The target is a DUF2190 domain-containing protein.

Target sequence: MPIQTSYSENIRAGVPGAIVDMIPKTLISRTVEDAAGIAFGLPVYQGAADKGVTATAGTAADFVGFTVLDRSVAVDSQFSQYESARIMTKGAIWITAPAAVAAGDAVVIGGVTIPDARYDTSAAANQIVQVRLG

Starting nanobody, numbered sequentially along the chain: QGQLVESGGGLVQPGGSLRLSCADAGDLFRYFSMAWYRQAPGKERELVARIYLGGKTYYADFVKGRFTISRDNAKSTLYLQMNSLKPEDTAMYYCARVFMGGDTILGVYWGQGTRVTVSA

In silico complex, binder last:
Amino acid sequence: MPIQTSYSENIRAGVPGAIVDMIPKTLISRTVEDAAGIAFGLPVYQGAADKGVTATAGTAADFVGFTVLDRSVAVDSQFSQYESARIMTKGAIWITAPAAVAAGDAVVIGGVTIPDARYDTSAAANQIVQVRLG
Amino acid sequence: QGQLVESGGGLVQPGGSLRLSCADAGDLFRYFSMAWYRQAPGKERELVARIYLGGKTYYADFVKGRFTISRDNAKSTLYLQMNSLKPEDTAMYYCARVFMGGDTILGVYWGQGTRVTVSA
Repeated sequence: MPIQTSYSENIRAGVPGAIVDMIPKTLISRTVEDAAGIAFGLPVYQGAADKGVTATAGTAADFVGFTVLDRSVAVDSQFSQYESARIMTKGAIWITAPAAVAAGDAVVIGGVTIPDARYDTSAAANQIVQVRLG
Repeated sequence: QGQLVESGGGLVQPGGSLRLSCADAGDLFRYFSMAWYRQAPGKERELVARIYLGGKTYYADFVKGRFTISRDNAKSTLYLQMNSLKPEDTAMYYCARVFMGGDTILGVYWGQGTRVTVSA
């Protein structure tokens, strides 16, 4: 009896920034600096303040983590400027694929190769995909 | 991701109005910035208006207060109200789901477009 019909529904794509369950993870809190806010499931980089982050790409050395889906935000579906954002530095997370990608590929977003990250699923551009970080 | 389906285009006289709609068939609409672009024959596709997740809007200079972008997350629908239409507004109008990182566009998903023709 194939188990995969049930499993395929359990592993279907999530929403941007959703944590992949059953994988050890590390989350930190950082302050959003971007005036337009930062959507969920985006890489963020060291901002101007010590505890600040920005979605504006820096270098790979500036990479901090990915924004995690948070339903308690003041504005639906994103972190606003100066809000405390939940950032994944280790674990697995659903994001929107920036291009067609295959499982095992290095994660390149906005011209930055994300350190210690790989895609765990395959997706066409703009489809939801899993990234393993750390 | 769901398909984007535009509607509401058509033929209109100068000075007239049209309301474009864009339905997102998926359930992830609320997680993306949305935009309207247009492309006139022989020209490059250009931004008309964008609406961000927080509701902030941006309009291209040629809009000059004539168009209003809005969204309804509960209905997964994007709108463009176009008033005081001019012949130079004649173009294919495209709905776009835009994935933004800061000021950088990381990805765009295009609808198939709806045609707007403004002529006497």

All structures and binding outcomes described here were computed rather than measured.

## Variant 1: L106F + V108N

In the binder's CDR3, L106 rested against target I109, while V108 grazed target N126. With L106F + V108N, predicted affinity was lower. The variant could not be placed reliably on the target, leaving the cause unclear.

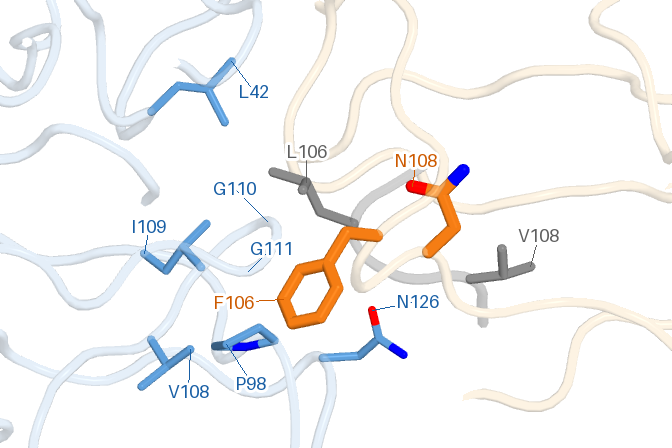
L106F + V108N near target P98, I109 and N126, with old side chains gray, new ones orange and target residues blue. These views use one predicted model apiece and draw its polar contacts as dashes; the text counts only contacts that most of the models share.

## Variant 2: R30S + F99Y + G102L

Binder R30 formed a salt bridge with target D76 and a backbone hydrogen bond to S77. F99 lay against target L42 and T96, and G102 skimmed target D34, A55 and T56. The triple mutant was expected to be a weaker binder. Its position was uncertain, but serine cannot form a salt bridge, which may have contributed.

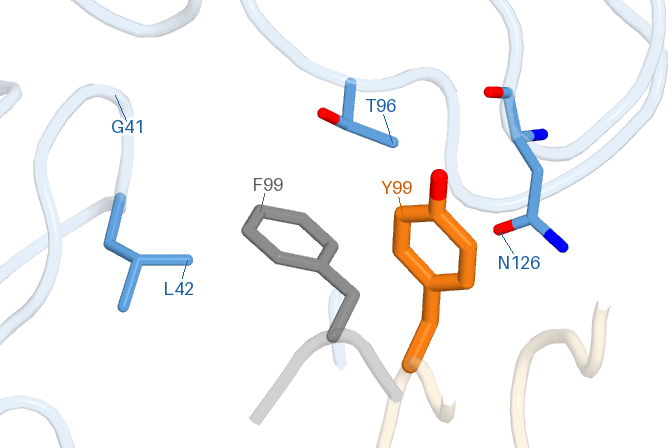
F99Y, overlaid on the earlier design's pose, near target G41, L42 and T96.

## Variant 3: L28G + Y31F

In CDR1, L28 contacted target V15 and I128, and Y31 met target V15, P16 and S77. Changing both lowered predicted affinity. No dependable pose emerged, though glycine may have cost nonpolar contact and loosened the loop.

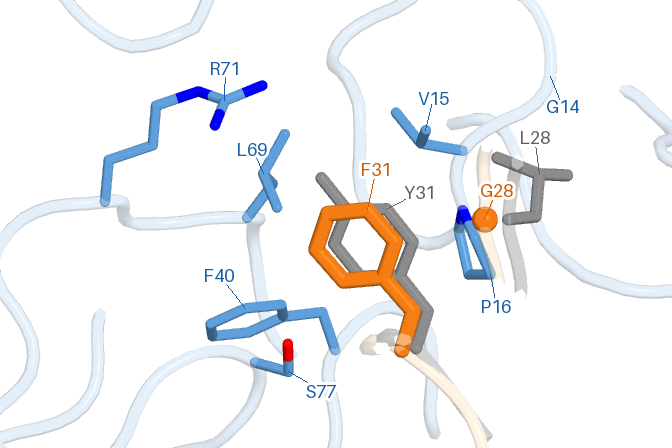
L28G + Y31F near target V15, P16 and S77.

## Variant 4: G54K

G54 in CDR2 only brushed target V75 and Q78. Lysine here made for a weaker predicted binder. Without a reliable model of the complex, contacts could not explain why.

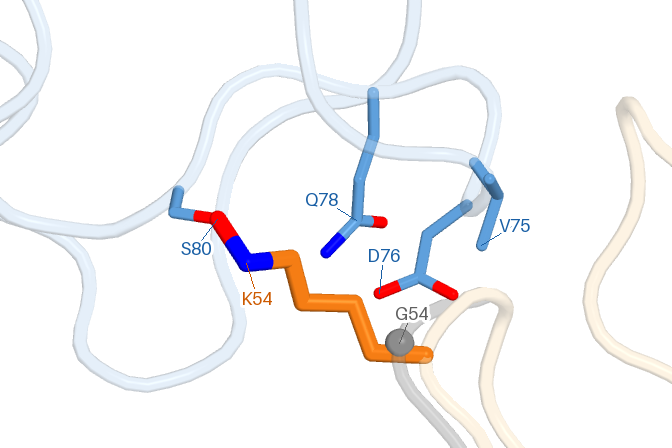
G54K near target V75, D76 and Q78.

## Variant 5: G54V + V108H

Both binder positions made only glancing contact, G54 with target V75 and Q78, and V108 with target N126. Predicted affinity came out lower. The binding arrangement was unresolved, and neither mutation could be singled out.

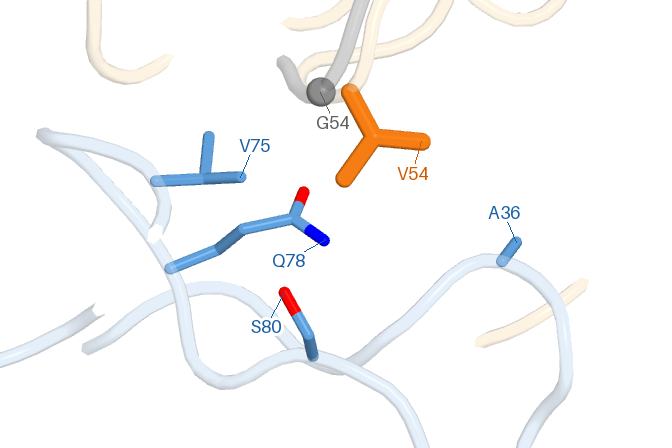
G54V near target V75, Q78 and S80.

## Variant 6: F99S + G102S

Serines replaced binder F99, which leaned on target L42 and T96, and G102, which sat at the edge of target D34, A55 and T56. The result was expected to bind more weakly, so the starting sequence remained the working design. No pose was convincing, but losing a ring against a leucine was a plausible cost.

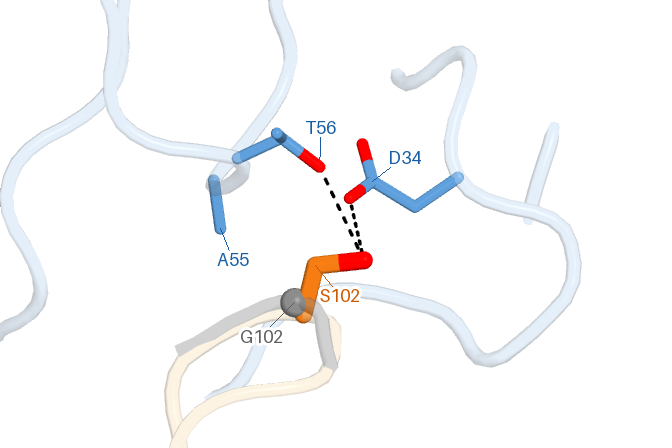
G102S near target D34, A55 and T56.

## Variant 7: Y31F + G107S

Binder Y31 touched target V15, P16 and S77, whereas G107 had no lasting contact. Predicted affinity was higher, and this became the working design.

F31 kept those partners and added target F40, a nonpolar neighbor suited to a ring without a hydroxyl. S107 met target P98 and hydrogen-bonded to N126. Either mutation could have helped. Since Y31F also appeared in variant 3, suspicion for that loss fell on L28G.

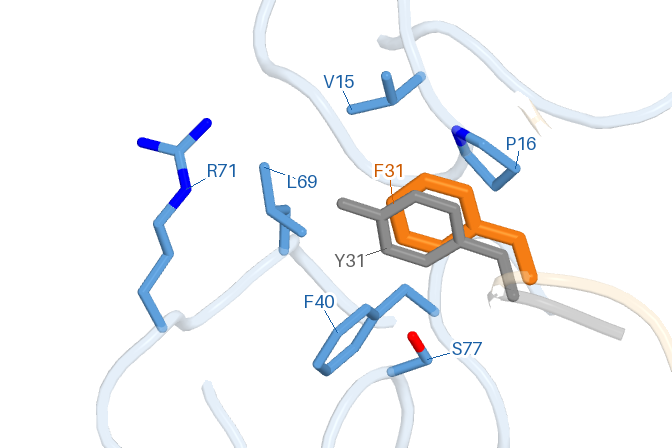
Y31F near target V15, P16, F40 and S77.

## Variant 8: F32Y

The ring of F32 in CDR1 sat against target T96. Adding a hydroxyl gave much higher predicted affinity, and F32Y was carried forward.

Y32 preserved the packing and gained a hydrogen bond to target T96, although binder F31 lost contact with target S77. Threonine offers both a methyl group and a hydroxyl, so tyrosine probably suited it by supplying packing and a polar partner together.

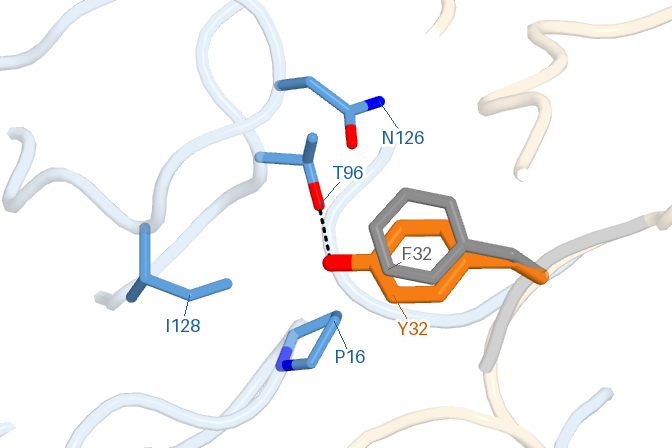
F32Y near target P16, T96 and I128.

## Variant 9: L28A

This mutation shortened the binder leucine lying against target V15 and I128. Predicted affinity was essentially unchanged, and the working design kept L28.

A28 only grazed target V15 and P16. However, binder Q1 now reached target I128, and S107 gained a backbone hydrogen bond to target N126, perhaps compensating.

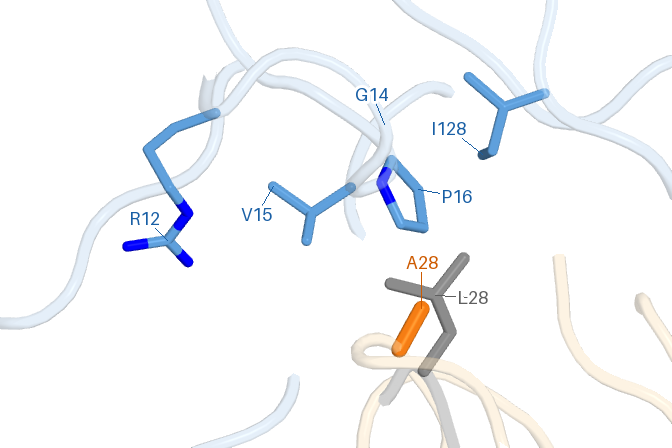
L28A near target V15, P16 and I128.

## Variant 10: G101L

G101 in CDR3 made faint contact with target L42. The leucine variant was expected to bind about equally well and was not retained.

L101 settled against target L42, P43 and A55. Binder F99 also reached target A97 and P98, and S107 added a backbone hydrogen bond to target N126. The contacts did not explain why these additions brought no gain.

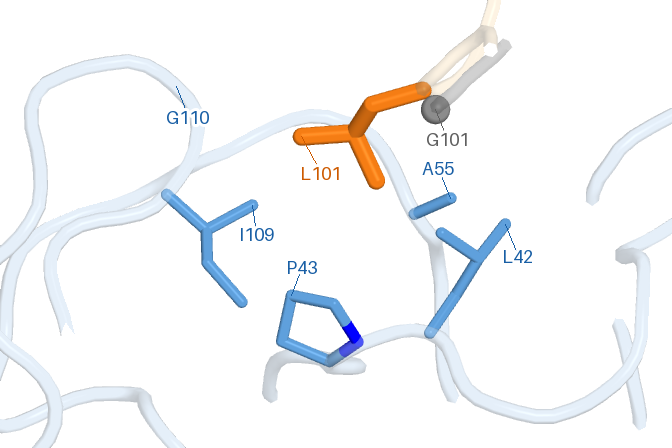
G101L near target L42, P43 and A55.

## Variant 11: F99I + V108T

Binder F99 spanned target L42 and T96, while V108 just reached target N126. Together the mutations produced a stronger predicted binder, which became the working design.

I99 retained only target T96, and T108 had no persistent contact. Binder F31 regained target S77, while S107 switched its hydrogen bond from target N126 to the P98 backbone. The benefit may have come from the loops resettling, or from putting a more polar residue at the little-engaged position 108.

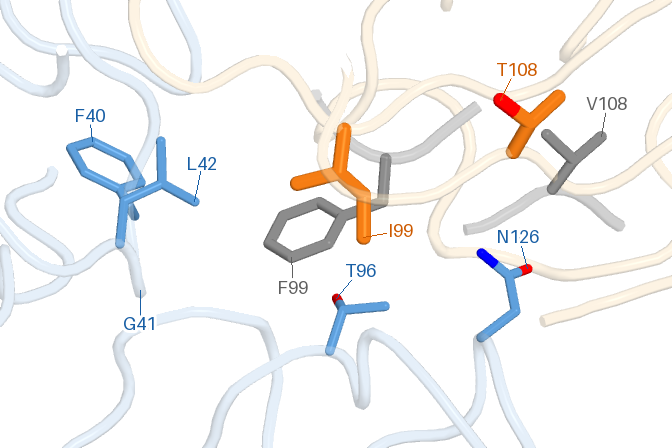
F99I + V108T near target L42, T96 and N126.

## Variant 12: G54K + T104Q

Binder G54 still skimmed target V75 and Q78, and T104 had no consistent partner. Predicted affinity was far lower, so both mutations were discarded.

K54 packed against target D76 and Q78, formed a salt bridge with D76 and hydrogen-bonded to S80. Q104 brushed target A57 and G110, and binder F31 lost target S77. Lysine's contacts looked attractive, yet G54K alone had also lowered predicted affinity. The loop may need backbone angles that glycine adopts most easily.

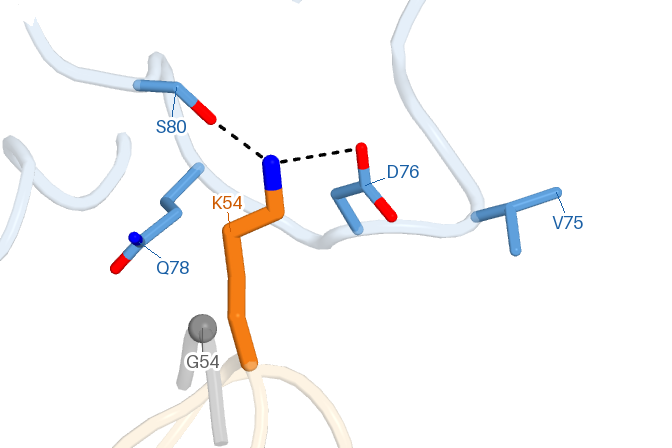
G54K near target D76, Q78 and S80.

## Variant 13: G101A

In the working design, G101 now lightly touched target A55 and T56. Alanine left predicted affinity about the same and was not adopted. Its methyl group rested on target A55, but as with leucine, extra packing here apparently mattered little.

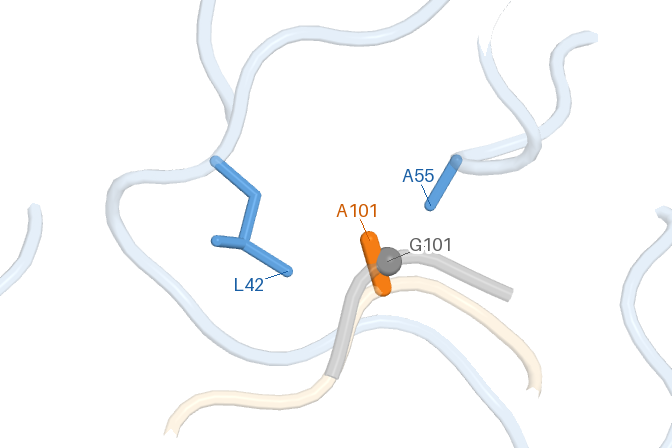
G101A near target L42 and A55.

## Variant 14: V98E + I99W + G101A

Within CDR3, V98 had no stable target contact, I99 met target T96, and G101 grazed target A55 and T56. This variant was expected to be a stronger binder, and all three mutations entered the working design.

W99 stretched across target L42, T96, A97, P98 and I109. A101 contacted target L42, while E98 barely reached target N126. Binder R97 gained backbone-mediated hydrogen bonds with target N126, and S107 moved its bond from the backbone of target P98 to that of A97. Binder Q1 lost a backbone hydrogen bond to target Q127.

Tryptophan's broad ring plausibly suited this mostly nonpolar patch. G101A alone had been neutral, but the effects of V98E and I99W were not separated.

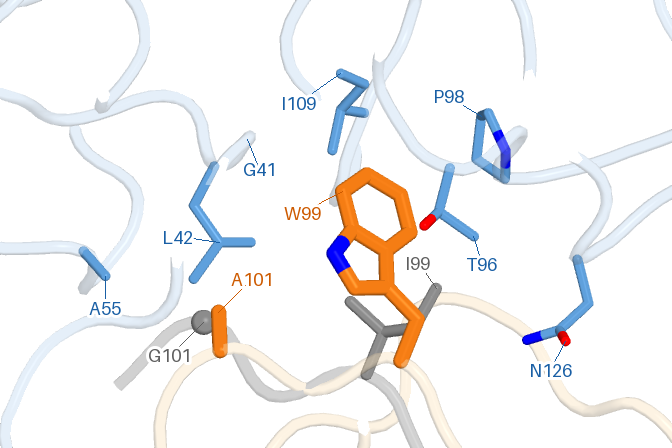
I99W + G101A near target L42, T96, P98 and I109.

## Variant 15: G54S + W99L + S107G

Binder G54 bordered target V75 and Q78, and W99 covered the patch around target L42. S107 packed against target P98 and N126, hydrogen-bonding to N126 and the A97 backbone. Replacing all three lowered predicted affinity, and the working design stood.

S54 remained peripheral, L99 no longer reached target A97 or I109, and G107 merely brushed target P98. Binder R97 lost its backbone-mediated bonds with target N126 and A101 lost target L42, although L28 gained target P16. Reduced CDR3 packing and hydrogen bonding were both plausible causes.

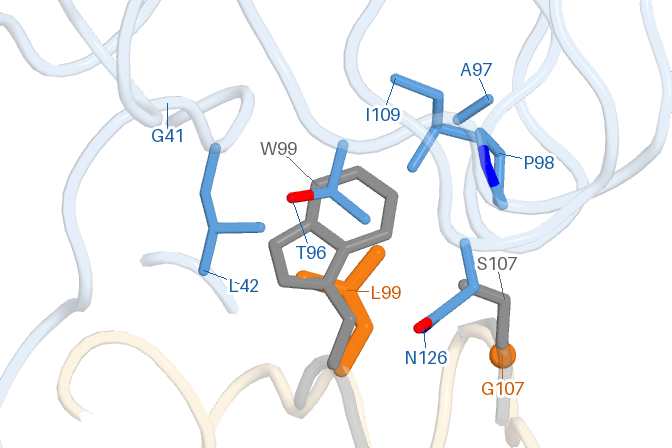
W99L + S107G near target A97, P98, I109 and N126.

## Variant 16: L53R + W99Y

L53 in CDR2 lay against target A39 and Q78, while W99 spanned target L42, T96, A97, P98 and I109. The pair gave a much weaker predicted binder and was dropped.

R53 kept target A39 and hydrogen-bonded to Q78. Y99 bonded to the target G41 backbone but packed only against L42 and T96. The new bonds may not have repaid the lost coverage or the cost of stripping water from arginine.

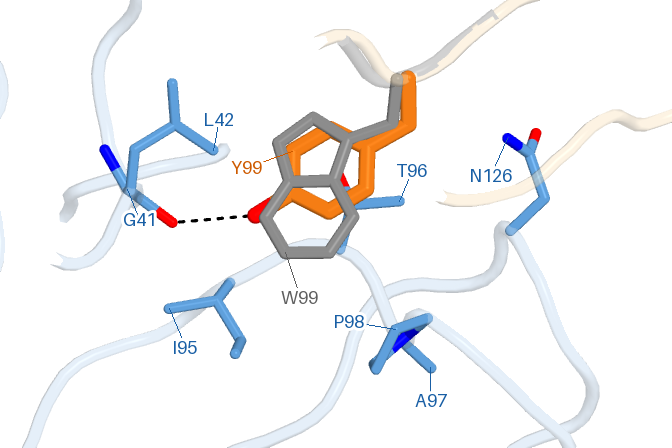
W99Y near target G41, L42, T96 and P98.

## Variant 17: Y109N

Y109, at the end of CDR3, leaned on target N126. Predicted affinity held about level with asparagine, and the working design kept tyrosine. N109 maintained the contact, suggesting that it did not require a ring.

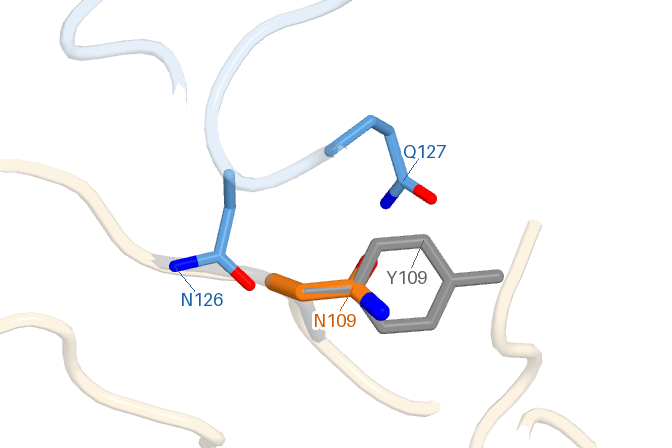
Y109N near target N126 and Q127.

## The final design

Variant 14 was the best overall, with far higher predicted affinity than the start. It carried Y31F + F32Y + V98E + F99W + G101A + G107S + V108T.

Final sequence: QGQLVESGGGLVQPGGSLRLSCADAGDLFRFYSMAWYRQAPGKERELVARIYLGGKTYYADFVKGRFTISRDNAKSTLYLQMNSLKPEDTAMYYCAREWMAGDTILSTYWGQGTRVTVSA

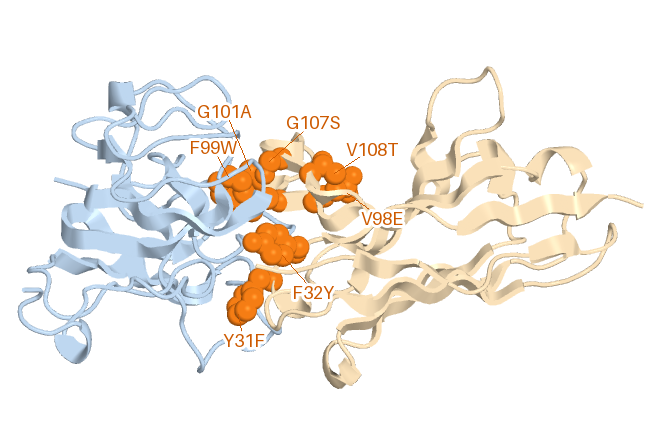
The final complex, with the target pale blue, the binder pale orange and side chains that differ from the start as orange spheres.

## What this target wants from a binder

The predictions favored nonpolar packing combined with hydrogen bonds around target T96 and N126. The clearest evidence was for tyrosine at binder position 32, which both packed against and bonded to target T96. Combined mutations also supported phenylalanine at 31 against target V15, P16, F40 and L69, and serine at 107 bonding to target N126 and the A97 backbone. Tryptophan at 99 gave the widest coverage around target L42, although isoleucine also featured in a gain, so size was not the whole story.

The best design retained R30 for its salt bridge with target D76, L53 against target A39 and Q78, and L106 against target I109, though none was tested alone. Binder positions 28, 101 and 109 were more forgiving, accepting alanine, alanine or leucine, and asparagine, respectively.

The predictions disfavored every variant that replaced binder G54, as well as combinations with glycine at 28, arginine at 53, or serine, tyrosine or leucine at 99. Extra contacts did not guarantee higher predicted affinity, even when they included a salt bridge.